# Tuning a minibinder against a YlxR domain-containing protein

The starting design is an 85-residue helical minibinder that lays its first helix against a YlxR domain-containing protein from Mycoplasmatota. All structures and binding effects here are computed predictions, not experimental findings.

Target sequence: MVKPIQRKSIVDNKIYDIDLLLRFSKDKNNLISFDPYKKNPGRGAYCLNDSEQIEILFKRRLLNKAFKQNIDIQKYNEIRKEVDEWVNKISKNENQTLAH

Starting binder: MKLTEEELKELIFEIMTNAIYVYNLKKNPKYKKYAEALKKVRKKYFPDIGGYPYEAYSPVLKERFEKFKKEFEKLLKKVKEALKQ

Folding the sequences together gives this model.
């Protein structure tokens, strides 16, 4: 049986299956982005898709350490909105599964 | 036949949604057996796909994805109904 891809959450430093994680990417131009489909090239940093871990990541600005880069507050706010929308979309999909 | 970009996004989205639901359900030991049953359906169809983008899938992956959706959603309905009791 092939092992699933696993990565460490930067919030608790524990290992999770990648399908449980949110990915953030740093490209060659040092652009930091939310990468919900895990398709962006570049260095990745991961956070468990869990409300407590997401809150800690943004309150403590943990992407700064993970990417060794000072990321300004406007970028964090932009990324937070994208994450919230994605997580909300996942929650709606769970409810819609029963509607079928 | 390769998945289109939109089909791959749907697969990733469904995998993450299902994985998160199972993960949260497993937090309560009372529901661990339900979580394991749902996980088995996902592993039945995608044993080697762990949520990474994978552009070079086999020609049958599209059909396999549709069978997965049908079976997983059917079991998920039963689990959610059981949890309401």
């Amino acid at each position: 049986m092939v092992k699933p891809i696993q990565r460490k959450s930067i919030v608790d430093n524990k290992i999770y299956d990648i399908d449980l994680l949110l990915r953030f990417s740093k490209d060659k131009n040092n652009l930091i982005s939310f990468d919900p489909y895990k398709k962006n090239p570049g260095r990745g940093a991961y956070c468990l898709n869990d409300s407590e871990q997401i809150e800690i990541l943004f309150k403590r600005r943990l992407l700064n350490k993970a990417f060794k880069q000072n990321i300004d507050i406007q970028k964090y706010n932009e990324i937070r909105k994208e994450v919230d929308e994605w997580v909300n979309k996942i929650s709606k999909n769970e409810n819609q599964t029963l509607a079928h | 036949m390769k998945l289109t970009e939109e089909e791959l996004k749907e697969l990733i989205f469904e995998i993450m949604t299902n994985a998160i639901y199972v993960y949260n359900l497993k937090k309560n030991p009372k529901y661990k057996k339900y979580a394991e049953a749902l996980k088995k359906v996902r592993k039945k169809y995608f044993p080697d796909i762990g949520g990474y983008p994978y552009e070079a899938y086999s020609p049958v992956l599209k059909e396999r994805f549709e069978k997965f959706k049908k079976e997983f959603e059917k079991l998920l309905k039963k689990v959610k109904e059981a949890l309401k009791q």

Target residues are always labelled as such, and all others belong to the binder. Along helix 1, K9 and I12 rest on target Y37, F13 sits against target W86, K89 and I90, and A19, I20 and Y23 gather around target L20. Salt bridges link K27 to target D50 and, from helix 2, R42 to target D19.

Each trial makes substitutions in the reference, meaning the best design so far.

## 1. R42Y

True or false: the R42Y variant is predicted to bind better than the reference.

Result: False, it falls far short. R42 on helix 2 pairs with target D19, and with tyrosine there the binder has no reliable predicted placement. A neutral ring cannot replace that salt bridge, which probably explains the loss.

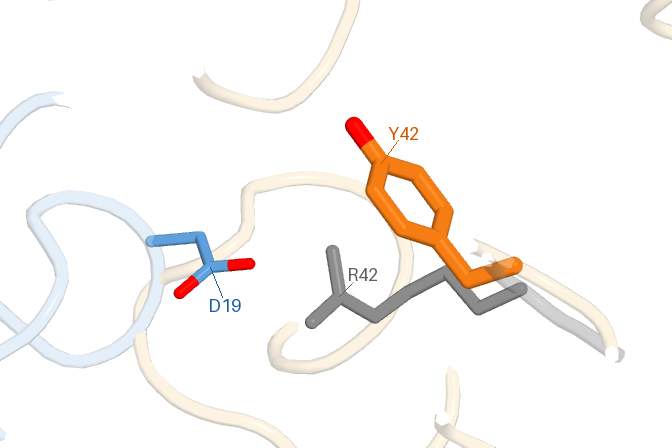
R42Y overlaid on the earlier pose near target D19, with the old side chain gray, the new one orange and target residues blue. Each close-up shows one of several predicted models, with close polar atoms joined by dashes; a bond that most other predictions lack is treated as absent in the text.

## 2. Y21W

Does Y21W leave predicted affinity unchanged?

Result: No, predicted affinity increases, and the variant becomes the reference. Y21 on helix 1 lies against target E94. Tryptophan keeps that contact, adds a backbone hydrogen bond to the same residue and reaches target L98, so the larger ring may help by covering more surface. Elsewhere, P47 gains a backbone hydrogen bond with target I5, and Y54 meets target K39.

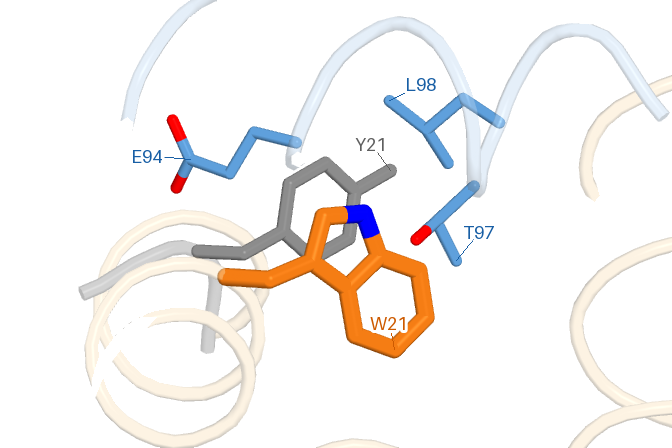
Y21W with target E94, T97 and L98.

## 3. Y23I

Is Y23I expected to disrupt association with the target?

Result: Yes, predicted association is severely disrupted, and the reference stays. Y23 on helix 1 leans on target L20, while the variant finds no convincing fit. Isoleucine is hydrophobic, but it is shorter and branches near the backbone, so it may lack the reach this site needs.

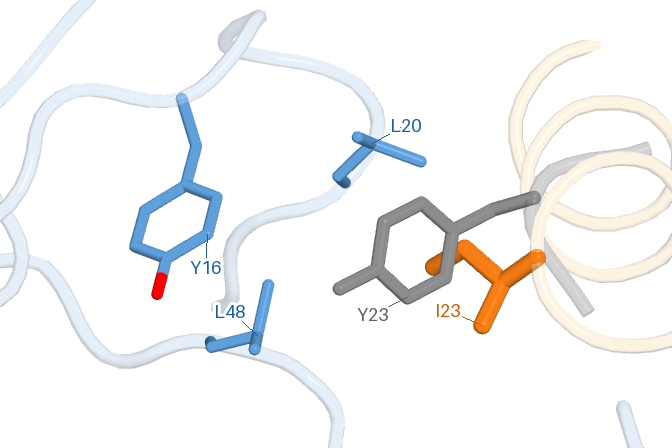
Y23I with target Y16, L20 and L48.

## 4. Y54S + K80A

Is Y54S + K80A deleterious to modelled binding?

Result: Yes, strongly so, and neither substitution is kept. In the reference, Y54 on helix 3 contacts target Y37 and K39, and K80 on helix 4 contacts target H100. The variant's placement is uncertain. Both side chains shrink and plausibly lose packing, but their effects cannot be separated.

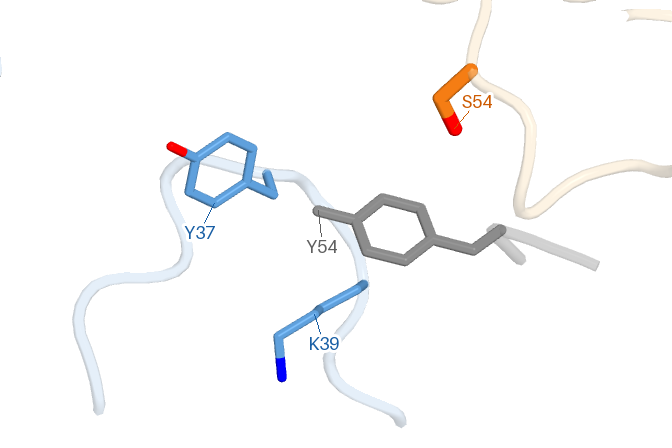
Y54S overlaid on the earlier pose, with target Y37 and K39.

## 5. K9V

What's the binding verdict on K9V?

Result: Unfavorable, with weaker predicted binding, so K9 stays. This helix 1 lysine rests on target Y37, and the valine variant yields no dependable complex. Lysine's long hydrocarbon stem can lie along an aromatic ring. Valine is shorter and less suited to a helix, and either difference could matter.

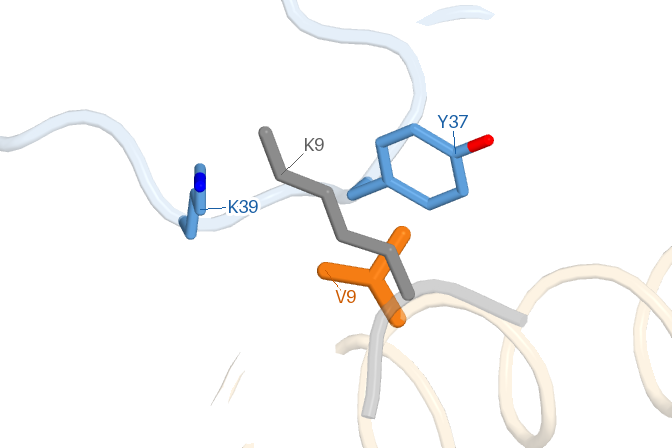
K9V with target Y37 and K39.

## 6. E5W + M16R

True or false: E5W + M16R would outperform the reference in predicted binding.

Result: False, it would underperform, and the pair is dropped. On helix 1, E5 grazes target K39, while M16 sits loosely among target D19, P36, K38 and W86. The new side chains cannot be placed with confidence. Added bulk or a positive charge near target K38 could be responsible.

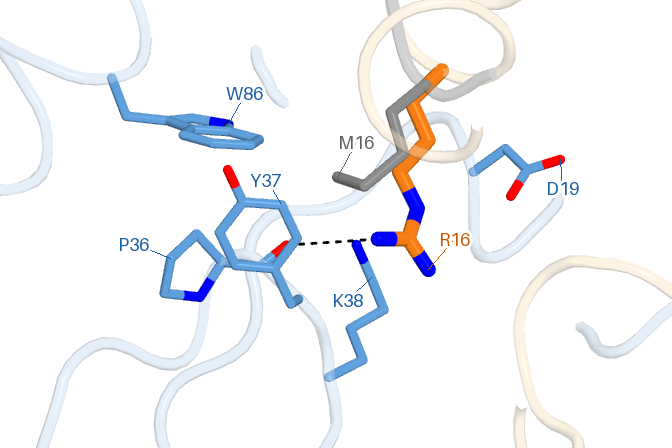
M16R with target D19, P36, Y37, K38 and W86.

## 7. R42Y with W21 in place

Does R42Y leave predicted affinity intact now that the reference carries W21?

Result: No, predicted affinity drops sharply again, and R42 stays. The substitution removes the charge that pairs with target D19, and no clear binding arrangement emerges. Tryptophan at position 21 apparently cannot compensate.

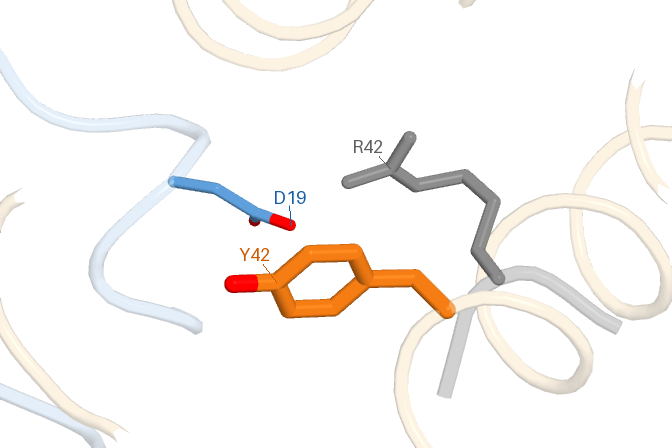
R42Y superimposed on the earlier pose beside target D19.

## 8. Y23I + G51R

Does Y23I + G51R disrupt the modelled association?

Result: Yes, severely, so the reference holds. Y23 contacts target L20, and loop residue G51 brushes target I5 and I18. The variant has no trustworthy pose to compare. Since Y23I alone already causes a large predicted loss, this says little about G51R.

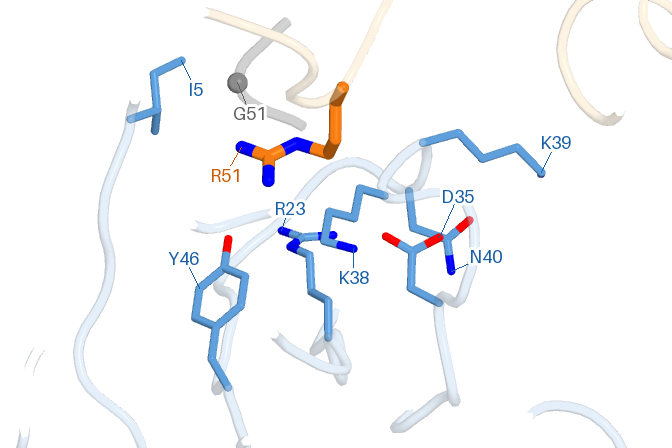
G51R overlaid on the earlier pose, with target residues including I5, R23, K38 and Y46.

## 9. M16Q + P47G

Is M16Q + P47G deleterious to predicted binding?

Result: No, it is predicted to be advantageous, and both substitutions enter the reference. Where methionine makes only glancing contacts, Q16 hydrogen-bonds to target K38 and the backbone of target P36. An amide seems well suited to this partly polar site.

In the loop, G47 only skims target V2, K3 and P4, giving up proline's packing and its backbone bond to target I5. K43 also loses contact with target P4 and its salt bridge to target D17. The pair wins despite these losses, though neither substitution is tested alone.

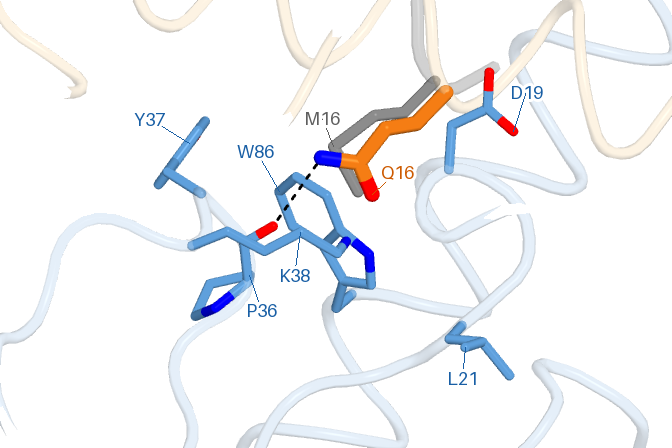
M16Q with target residues including D19, P36, K38 and W86.

## 10. A19S + Y52E

What's the binding verdict on A19S + Y52E?

Result: Unfavorable, with much weaker predicted binding, and both are discarded. A19 on helix 1 sits against target D19, while loop residue Y52 has no consistent partner. The variant's position is unresolved. A hydroxyl may fit poorly in alanine's place, or trading a ring for a charge may unsettle the loop.

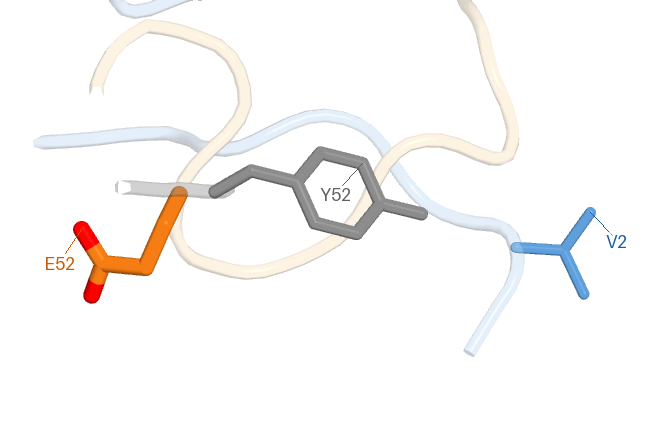
Y52E with target V2.

## 11. E10D + A19S

True or false: E10D + A19S is expected to bind better than the reference.

Result: False, it does far worse and is set aside. E10 on helix 1 makes no lasting target contact, A19 touches target D19, and again the variant cannot be placed reliably. A19S is the shared suspect in this trial and the previous one, although aspartate could also weaken the helix.

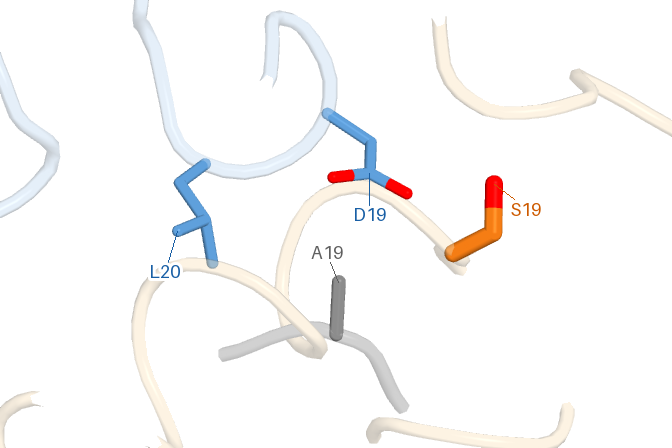
A19S overlaid on the earlier pose, with target D19 and L20.

## 12. K27Q + D48G

Does K27Q + D48G leave computed affinity intact?

Result: No, computed affinity drops, and the reference stands. Neutral Q27 on helix 1 loses the salt bridge to target D50, and G48 in the loop retains only a trace of aspartate's contact with target V2. Hydrogen bonds from E14 and T17 to target N93, and from W21 to target E94, also disappear. Any of these losses could contribute.

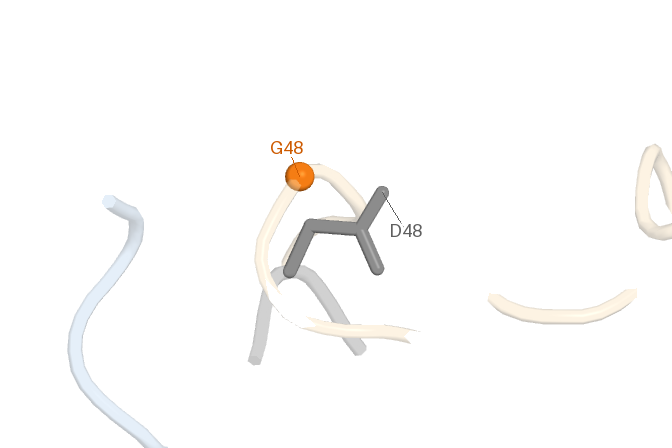
D48G with the old binder overlaid on the new pose and no target residue near enough to draw.

## 13. E5R + K44R

Is E5R + K44R predicted to disrupt association?

Result: Yes, modelled association weakens, so neither is kept. In this reference, E5 forms a salt bridge with target K39. Arginine reverses the charge and loses the contact, a plausible cost. On helix 2, R44 just reaches target M1 and V2, where lysine has no regular partner.

Elsewhere, K43 regains target P4 and G47 makes a backbone bond with target I5, while T17 and W21 lose their hydrogen bonds to target N93 and E94.

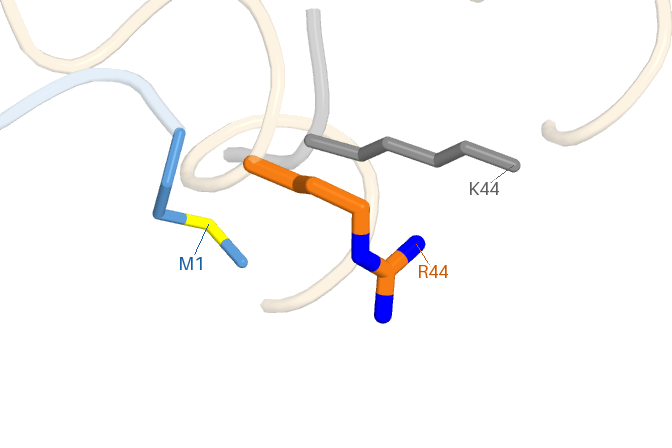
K44R with target M1.

## 14. Y23W + K43Y

Is Y23W + K43Y deleterious to modelled binding?

Result: No, the prediction improves, and this becomes the reference. W23 keeps the contact with target L20 and extends to target L48. On helix 2, Y43 replaces an unengaged lysine, lying against target M1, P4 and D17 and hydrogen-bonding to that aspartate. Together the rings may cover enough surface to offset the lost hydrogen bonds from T17 and W21 to target N93 and E94.

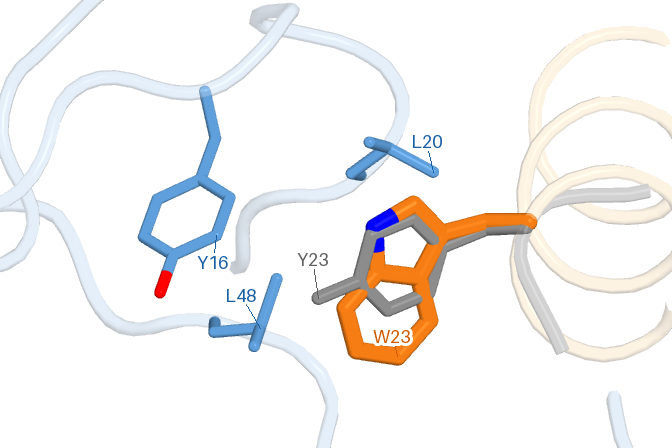
Y23W with target Y16, L20 and L48.

## 15. E14L + P59K

What's the binding verdict on E14L + P59K?

Result: Favorable, with stronger predicted binding, and both carry forward. On helix 1, L14 trades glutamate's hydrogen bond to target N93 for a light touch. Position 59 on helix 3 has no stable target contact before or after. I15 now meets target D19, and Q16 rests against and hydrogen-bonds to target W86 while losing its bond to target K38. N24 loses its bond to target E94.

These exchanges do not clearly explain the gain. Replacing proline might steady helix 3, but the pair cannot establish that.

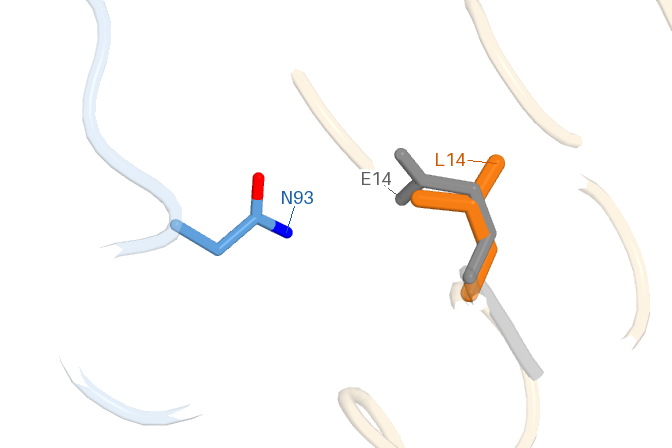
E14L with target N93.

## 16. F13S + R42T

True or false: F13S + R42T would beat the reference in predicted binding.

Result: False, it would trail by a wide margin, and the reference remains. S13 loses phenylalanine's packing against target W86, K89 and I90, and T42 loses the salt bridge to target D19. The binder shifts, also separating Q16 from target D19, W21 from the backbone of target I90, and Y52 from target I5. The pair probably removes a hydrophobic anchor and a charged one together.

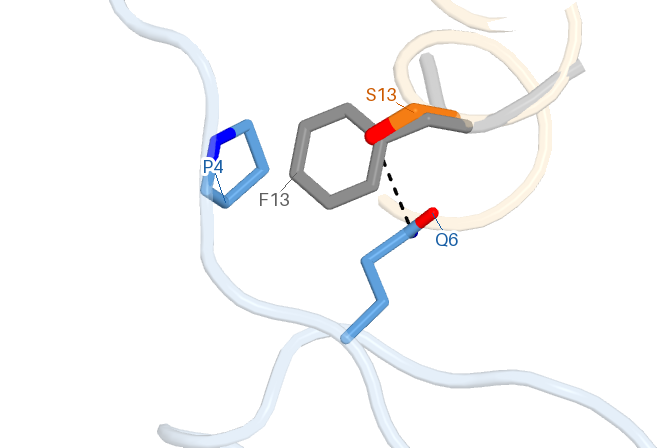
F13S with the old binder overlaid on the new pose, beside target P4 and Q6.

## 17. W23R + Y43E

Does W23R + Y43E leave predicted affinity intact?

Result: Yes, it is about the same, so the reference is unchanged. R23 keeps tryptophan's contact with target L20 but not target Y16, and E43 touches target M1 as tyrosine does. F13 picks up target N95, while K80 loses its hydrogen bond to the backbone of target N93. Arginine's long stem may stand in for a ring, which fits the idea that reach matters at position 23.

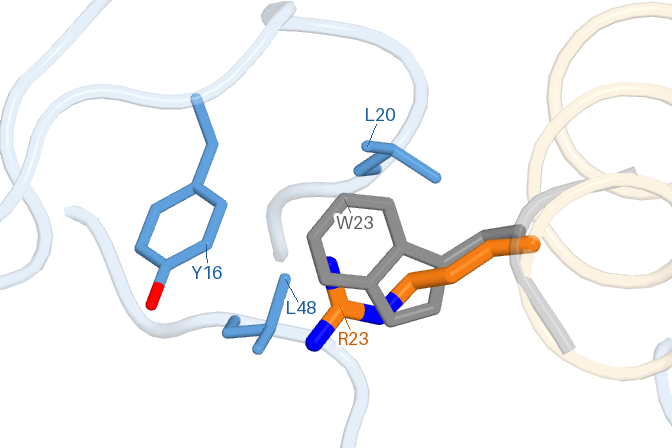
W23R with target Y16, L20 and L48.

## 18. D48W + P53L

Does D48W + P53L disrupt the computed association?

Result: Yes, predicted association weakens, and the pair is rejected. In the loop, W48 settles against target M1 and V2, where aspartate only grazes the latter. On helix 3, however, L53 loosens proline's fit against target I18 and K38. K80 gains packing with target N93, but Q16, A19 and Y43 lose theirs with target W86, L20 and M1, respectively. The scattered losses seem to outweigh the gains.

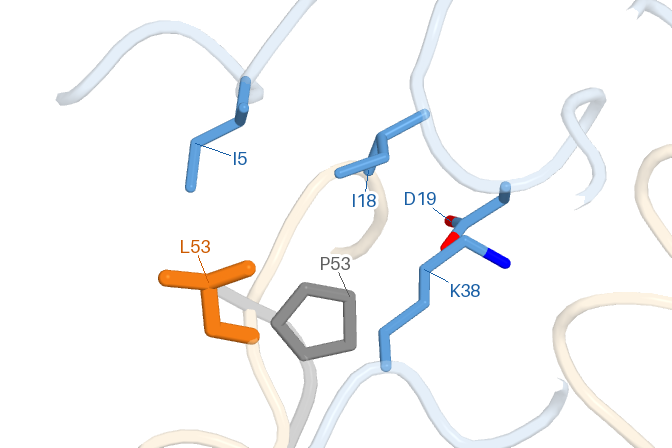
P53L with target I5, I18, D19 and K38.

## What this target wants

The best design comes from trial 15 and carries E14L + M16Q + Y21W + Y23W + K43Y + P47G + P59K. It is predicted to bind far better than the start, with a confidently modelled interface.

Final binder: MKLTEEELKELIFLIQTNAIWVWNLKKNPKYKKYAEALKKVRYKYFGDIGGYPYEAYSKVLKERFEKFKKEFEKLLKKVKEALKQ

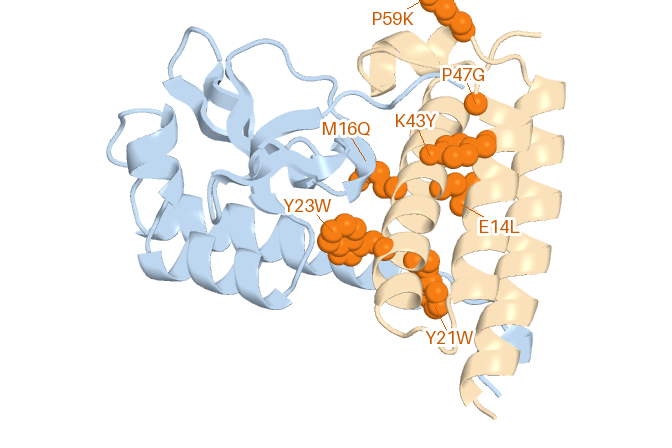
The final complex, with the target pale blue, the binder pale orange and side chains that differ from the start as orange spheres.

The predictions favor a positive charge facing target D19, supplied by R42, and a well-packed helix 1. On that helix, they prefer lysine to valine at position 9 against target Y37, and tryptophan to tyrosine at 21, where W21 ends up bonded to the backbone of target I90. Position 23 appears to need a long side chain reaching target L20: tyrosine, tryptophan and arginine all occur in designs that fare well, while isoleucine does poorly.

Evidence from paired substitutions is less certain. It supports aromatic F13 against target W86, K89 and I90, hydrogen-bonding Q16 near target P36 and W86, and small, nonpolar A19. It also favors E5 opposite target K39 and K27 opposite target D50. Beyond helix 1, it supports keeping the rings of Y52, P53 and Y54, which together cover target I5, I18, K38 and K39 in the final model.

The predictions argue against neutralizing or reversing paired charges, shortening side chains that lie across the target, and adding bulk that gains one local contact while loosening the rest of the interface.